Sequence changes in a minibinder for a NIPSNAP domain protein

The target is a NIPSNAP domain-containing protein from Bacillales.

Target sequence: MLYELRIYDVHSGKMKAIQDRFKDHVIPLFMNHGMKVLRFWEDADEANNRLYYLVEHADMQTRNLNYDRFRNDPEWIEVKRISELEGPIVYKQESVFLKNTDFFDNI

Starting binder sequence: PSLIAGLAGADVDDEEFSRLVALVFRSPAATRADREALYQIARRRMARDGNKNPLVRVAARILERKLGLSQ

Here is the predicted structure of the unmutated complex.
């Protein structure tokens, strides 16, 4: 299993907007494209205005195929466009790719 | 006064619907009545054409959230 921790730096005042976008649209779209979201967190220091979420993939090749298919999905394109008509939501995204260790019961 | 509330009964094509979405979502003057009107237009389009148009379907879903109509 490959895990991807995605880190969003969210524009001021947009934390509800990004969470609503995930709840209403992106989580179902990820599922339809074979990408399982395991958990979301906000940064505990609210001044950082960051959203973290963990995605499970079979491997890097599968992740790249599935994410590319999602990125080109006409529904996602409309979701992003319409949700950002009021202004951009996320100004930086980072990914950290992770594998399980052997010493602990994992996700 | 509203931006589009008087159009709630209108039947619009995709290009006009896209313009109404931009107007309602970008304008700080947009009211709840404008969002309700656009939602009714979207619902009529979905009843006529099915849920096949991502522009209409996605706009309707976002409007449900903004109007507090989410399930």
């Amino acid at each position: 299993m490959l895990y991807e921790l995605r880190i969003y730096d969210v524009h001021s005042g947009k934390m509800k907007a990004i969470q609503d976008r995930f709840k209403d649209h992106v989580i179902p779209l990820f599922m339809n494209h074979g990408m399982k979201v395991l958990r979301f967190w906000e940064d505990a220091d609210e001044a950082n205005n960051r959203l973290y979420y963990l995605v499970e993939h079979a491997d890097m090749q599968t992740r790249n195929l599935n994410y590319d298919r999602f990125r080109n999905d006409p529904e996602w394109i409309e979701v992003k466009r319409i949700s950002e008509l009021e202004g951009p939501i996320v100004y930086k995204q980072e990914s950290v790719f992770l594998k399980n260790t052997d010493f602990f019961d994992n996700i | 006064p509203s931006l589009i509330a008087g159009l709630a009964g209108a039947d619009v094509d995709d290009e006009e619907f896209s313009r109404l979405v931009a107007l309602v979502f970008r304008s700080p003057a947009a009211t709840r009545a404008d969002r309700e009107a656009l939602y009714q237009i979207a619902r009529r389009r979905m009843a006529r054409d099915g849920n096949k148009n991502p522009l209409v379907r996605v706009a309707a879903r976002i409007l449900e959230r903004k109007l507090g109509l989410s399930q």

Nothing here is measured in the laboratory; all structures and effects on binding are a model's predictions.

With the starting binder as the parent sequence, what does F25K in its first helix do?

Prediction: The mutant is expected to be a much weaker binder. F25 rests against target I82 and L85, whereas with lysine the binder cannot be placed confidently on the target. A charged side chain probably suits these hydrophobic neighbours poorly. F25 stays.

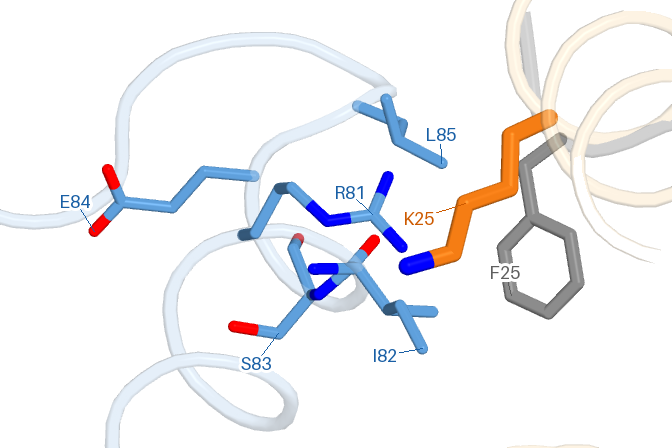
F25K near target I82 and L85, with the old side chain in gray, the new one in orange and target residues in blue. These views use one predicted model apiece and draw its polar contacts as dashes; the description keeps to bonds found in a majority of the models.

How does K66M, in the binder's third helix, affect binding?

Prediction: A much weaker binder is expected. K66 forms a salt bridge with target E86, and the mutant has no reliable modelled complex. Methionine has similar reach but no charge, which suggests that the charge matters. K66 stays.

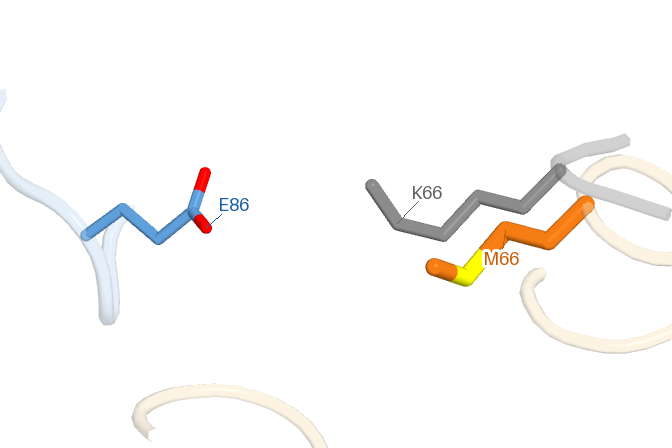
K66M beside target E86.

What follows from L55K in the binder's third helix?

Prediction: This is expected to be a far weaker binder, and the change is dropped. L55 only grazes target E78, R81 and I82, yet lysine leaves the binding arrangement uncertain. Repulsion from target R81 is possible, but such slight contacts do not settle the cause.

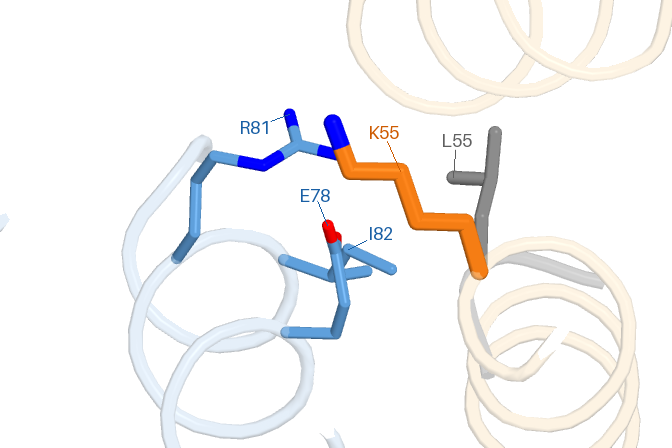
L55K with target E78, R81 and I82.

What happens with F25M in the binder's first helix?

Prediction: The expected result is a much weaker binder, so F25 remains. The parent's packing against target I82 and L85 gives way to an uncertain placement. Since methionine is also hydrophobic, the size and shape of the ring appear to count too.

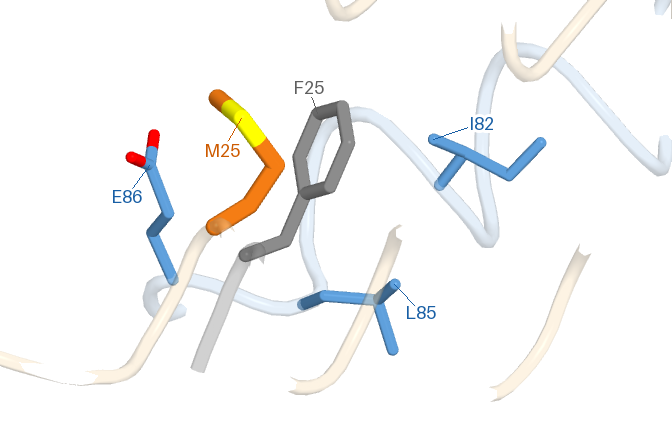
F25M with target I82, L85 and E86.

How does A22E, in the binder's first helix, compare with the parent sequence?

Prediction: It is expected to be a much stronger binder. A22 scarcely reaches target L85, while glutamate lies against that leucine and forms a salt bridge with target R81. The longer side chain seems to serve twice, offering carbon atoms for packing and a negative tip for the arginine. A22E enters the parent sequence.

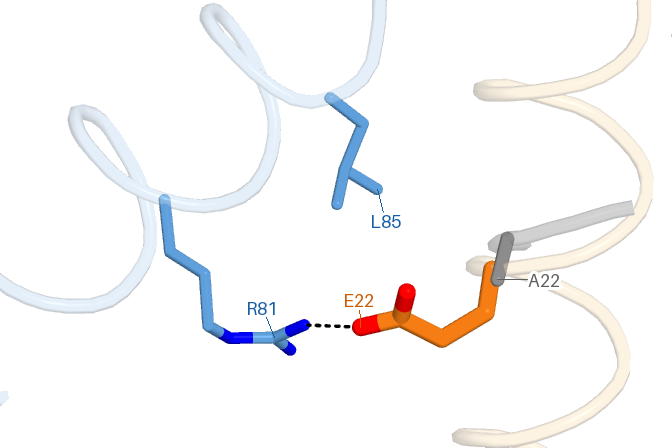
A22E beside target R81 and L85.

What is the effect of adding L55E in the binder's third helix?

Prediction: This mutant is expected to be a much weaker binder. L55 now sits against target E78, and glutamate keeps that contact but brings two negative charges together, a plausible cost. Elsewhere, binder R61 loses its salt bridge to target D24, while binder R65 gains packing there. The change is not kept.

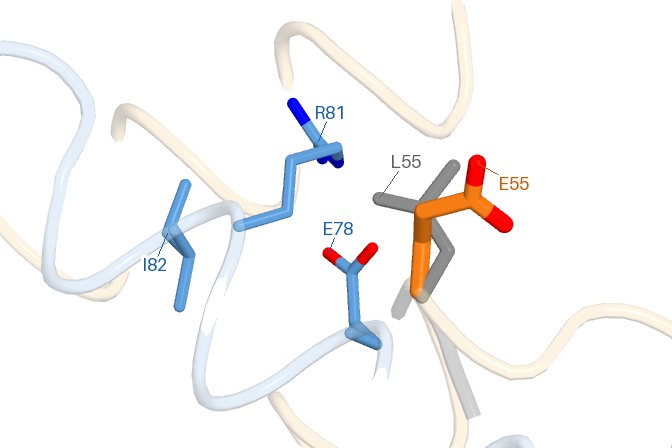
L55E with target E78, R81 and I82.

What does S70L do in the loop at the binder's C-terminal end?

Prediction: A stronger binder is expected. Serine has no lasting contact with the target, and leucine just brushes target D24, while the salt bridge from binder R61 to D24 disappears. These contacts do not explain the gain. S70L joins A22E in the parent sequence.

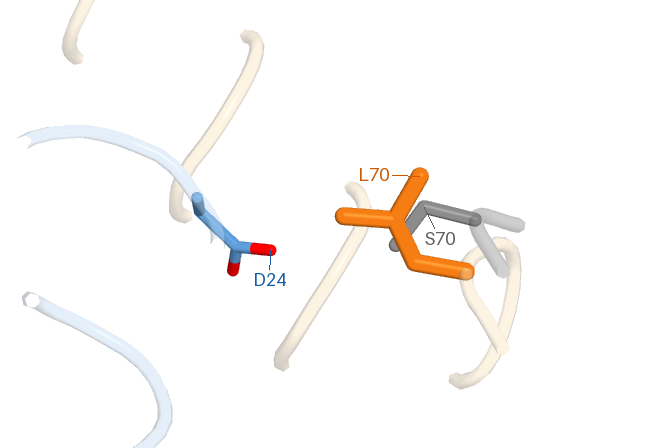
S70L near target D24.

How does the binder fare with A59V in its third helix?

Prediction: It is expected to be a weaker binder, and A59 stays. Alanine makes only glancing contact with target I82. Valine packs against it, as does binder L55 in this mutant, but binder V21 and V58 lose their packing on I82, and binder I62 loses its packing on target S83. The extra bulk may displace neighbours that already fit.

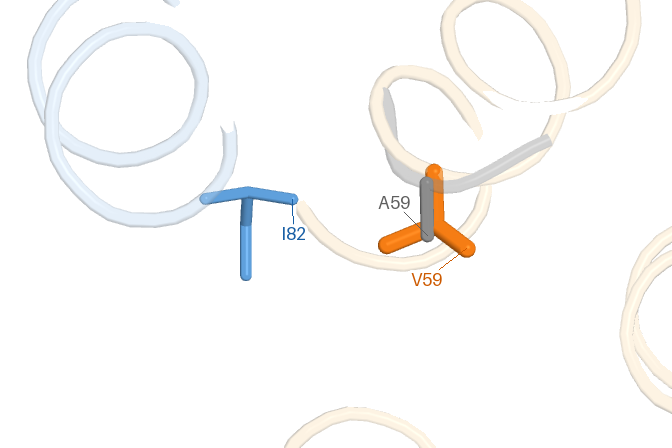
A59V beside target I82.

What comes of F25R in the binder's first helix?

Prediction: The mutant is expected to be a far weaker binder and is set aside. Without the phenyl ring on target I82 and L85, no dependable complex emerges. As with lysine, the likely trouble is a charged group facing a nonpolar patch.

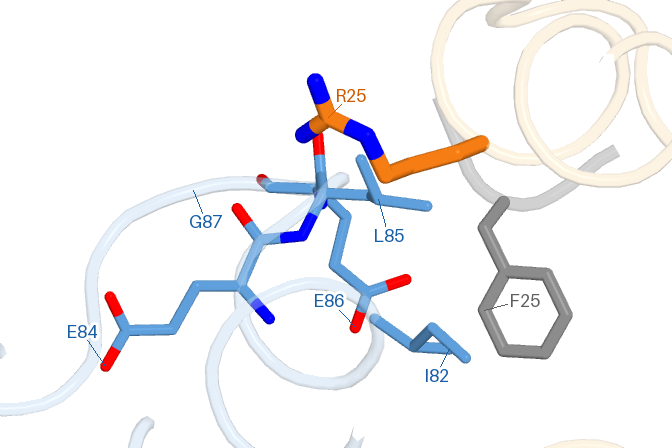
F25R with target I82, E84, L85 and E86.

What does F25Y do at the same binder position?

Prediction: Here too, a much weaker binder is expected. Where phenylalanine covers target I82 and L85, tyrosine only skims I82. Packing is also lost between binder V21 and V58 and target I82, and between binder I62 and target S83. Even an added hydroxyl seems enough to upset the fit, and F25 is retained.

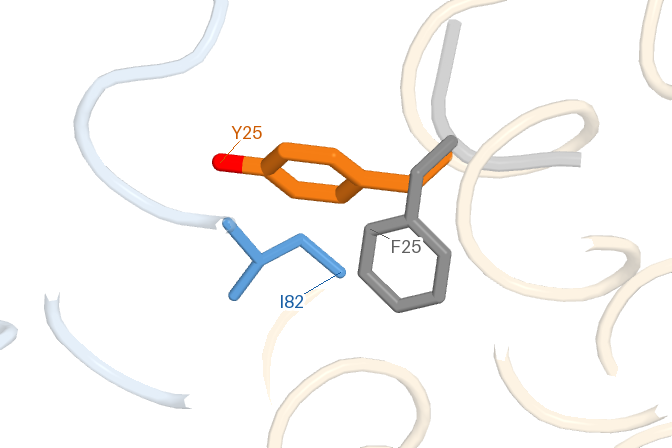
F25Y near target I82.

With A22E and S70L in the parent sequence, what does L55E do?

Prediction: The mutant is expected to be a stronger binder. Like leucine, glutamate lies against target E78, and it still brings like charges close, but this time it also forms a salt bridge with target R81. That pairing may outweigh both the repulsion and the loss of binder R26's packing on target L85. Only S70L distinguishes this mutant from the earlier L55E mutant, though the contacts do not show how it exerts its influence. L55E is carried forward.

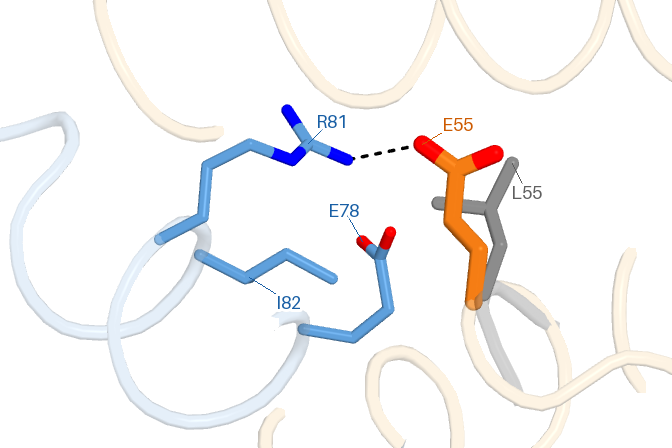
L55E alongside target E78, R81 and I82.

How does R61V, in the binder's third helix, affect binding?

Prediction: The change is expected to give a much weaker binder, so R61 stays. Both arginine and valine touch target H25, leaving the drop unexplained by contacts. Lost positive charge near target D24, or valine's lower preference for helices, could contribute.

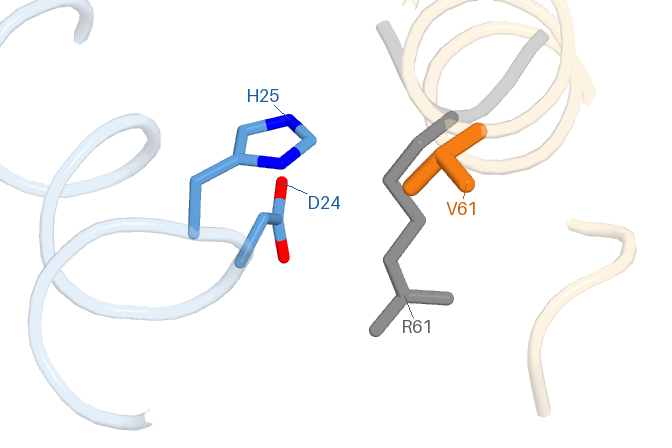
R61V with target D24 and H25.

What happens with I62S in the binder's third helix?

Prediction: A far weaker binder is expected. I62 nestles against target I82 and S83, while the serine mutant finds no convincing position on the target. A small polar side chain probably leaves that space poorly filled. I62 remains.

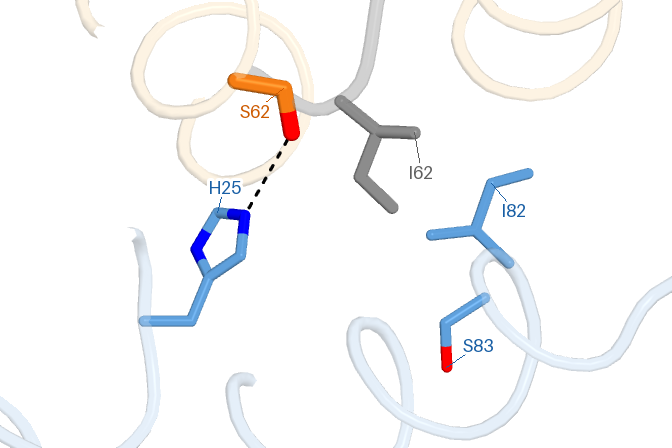
I62S with target H25, I82 and S83.

What about I62L at the same binder position?

Prediction: This is expected to be about as strong a binder as the parent sequence. Leucine keeps the contacts with target I82 and S83 and adds H25. Binder R26 regains its packing on target L85, and binder Q71 gains a backbone hydrogen bond to target K23. However, binder V58 loses its packing on target I82, and binder R65 nears the like charge of target K16. These shifts may cancel out, and I62 is kept.

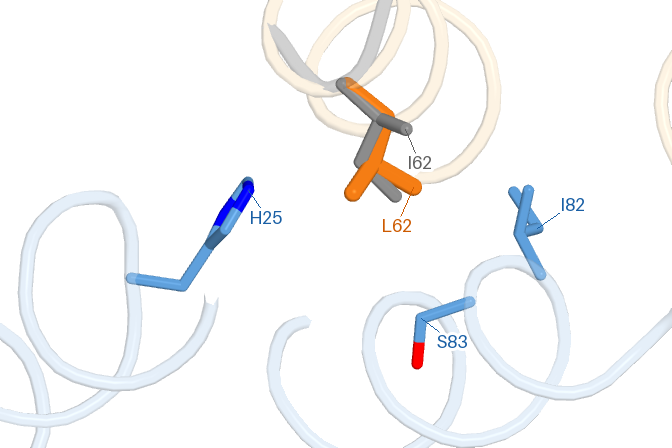
I62L with target H25, I82 and S83.

What is the effect of R26K in the binder's first helix?

Prediction: Expected binding is essentially unchanged. Arginine lightly touches target L85, lysine settles against it, and binder Q71 gains a backbone hydrogen bond to target K23. Either long, positive side chain appears acceptable here. The parent sequence keeps R26.

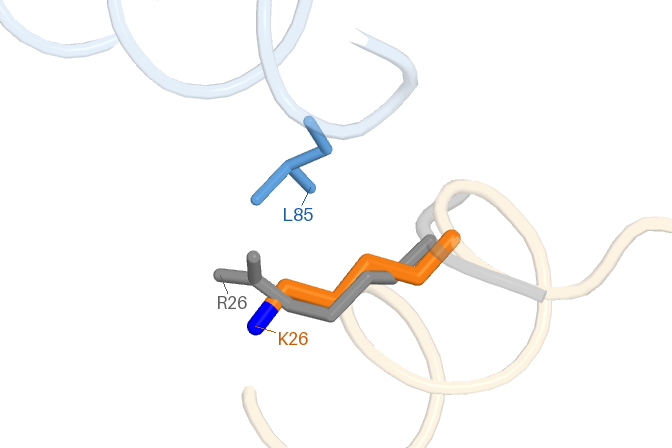
R26K beside target L85.

How does R61D, in the binder's third helix, compare with the parent sequence?

Prediction: It is expected to be a much weaker binder and is not adopted. Arginine leans on target H25, but with aspartate the complex cannot be modelled with confidence. A short acidic side chain may both lose that contact and repel target D24.

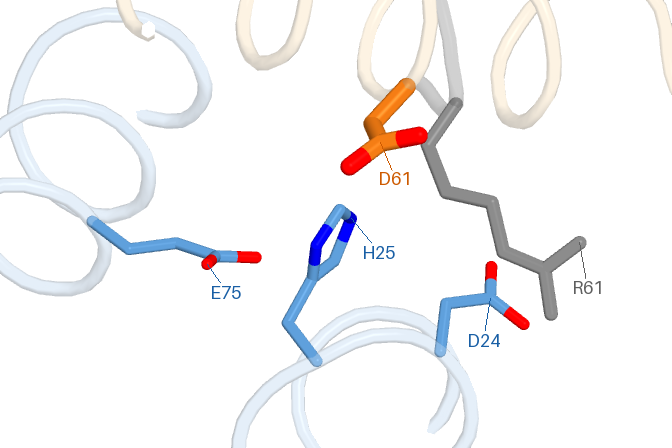
R61D with target D24, H25 and E75.

What does R61Y do at that binder position?

Prediction: A weaker binder is expected. Tyrosine preserves the contact with target H25 and adds packing on D24, but binder R65 loses a salt bridge to target D20. The setback is smaller than with valine or aspartate, suggesting that a large side chain partly stands in for arginine. R61 stays.

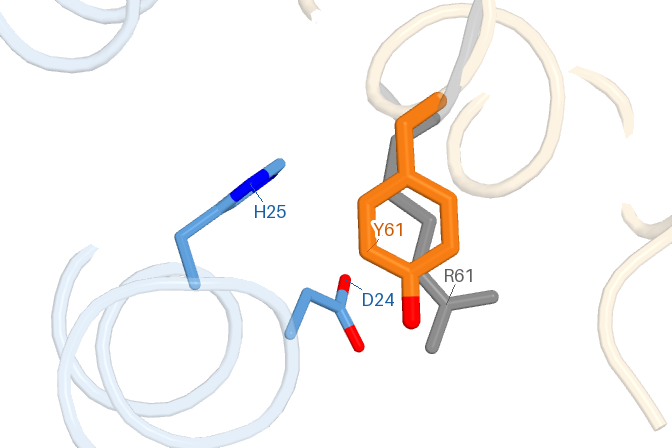
R61Y with target D24 and H25.

What follows from K66N in the binder's third helix?

Prediction: The mutant is expected to be a much weaker binder, and K66 is retained. Lysine's salt bridge to target E86 vanishes, and asparagine makes no consistent contact in its place. Binder R65 also loses its bridge to target D20. Together with K66M, this points to a need for positive charge within reach of E86.

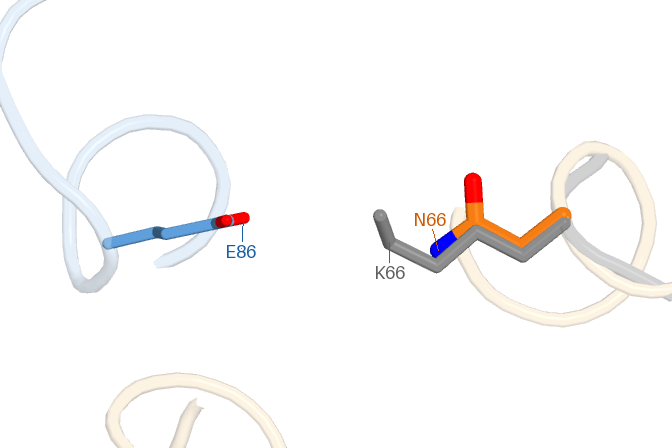
K66N near target E86.

The best design overall carries A22E, L55E and S70L. Its interface is modelled with confidence, and it is expected to be a much stronger binder than the starting sequence.

Final binder sequence: PSLIAGLAGADVDDEEFSRLVELVFRSPAATRADREALYQIARRRMARDGNKNPEVRVAARILERKLGLLQ

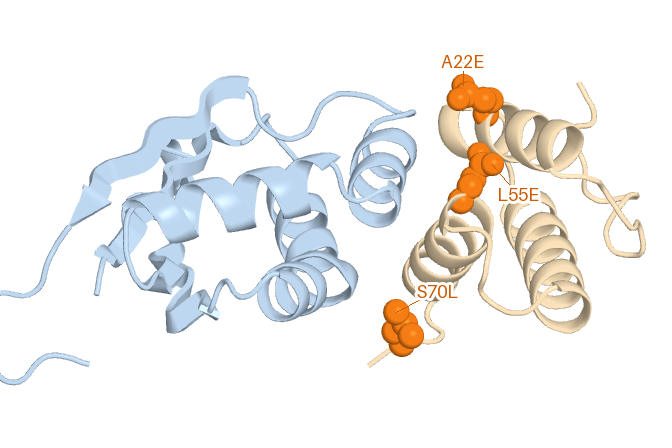
The final complex, with the target in pale blue, the binder in pale orange and the side chains changed by A22E, L55E and S70L as orange spheres.

Against this target, the predictions favor a closely fitted hydrophobic centre. Binder V21, F25, V58 and I62 gather around target I82, with F25 also covering target L85. Position 25 prefers phenylalanine to lysine, arginine, methionine and even tyrosine. Position 62 accepts isoleucine or leucine but not serine, and position 59 does better with alanine than with the bulkier valine.

Around that centre, the predictions favor complementary charges: glutamate at binder position 22 for target R81, and lysine at 66 for target E86. Binder R57 pairs with target E75, and binder R65 with target D20 and D24, although neither position is varied here. Arginine is preferred at binder position 61, against target H25, while position 26 takes arginine or lysine. Leucine at 70 improves predicted binding for unclear reasons, and glutamate at 55 helps only in its company, where the bridge to target R81 forms. The changes to avoid are those that put polar groups or extra bulk into the centre, remove the positive side chains at binder positions 61 and 66, place lysine at 55, or set an acid beside target E78 without a compensating salt bridge.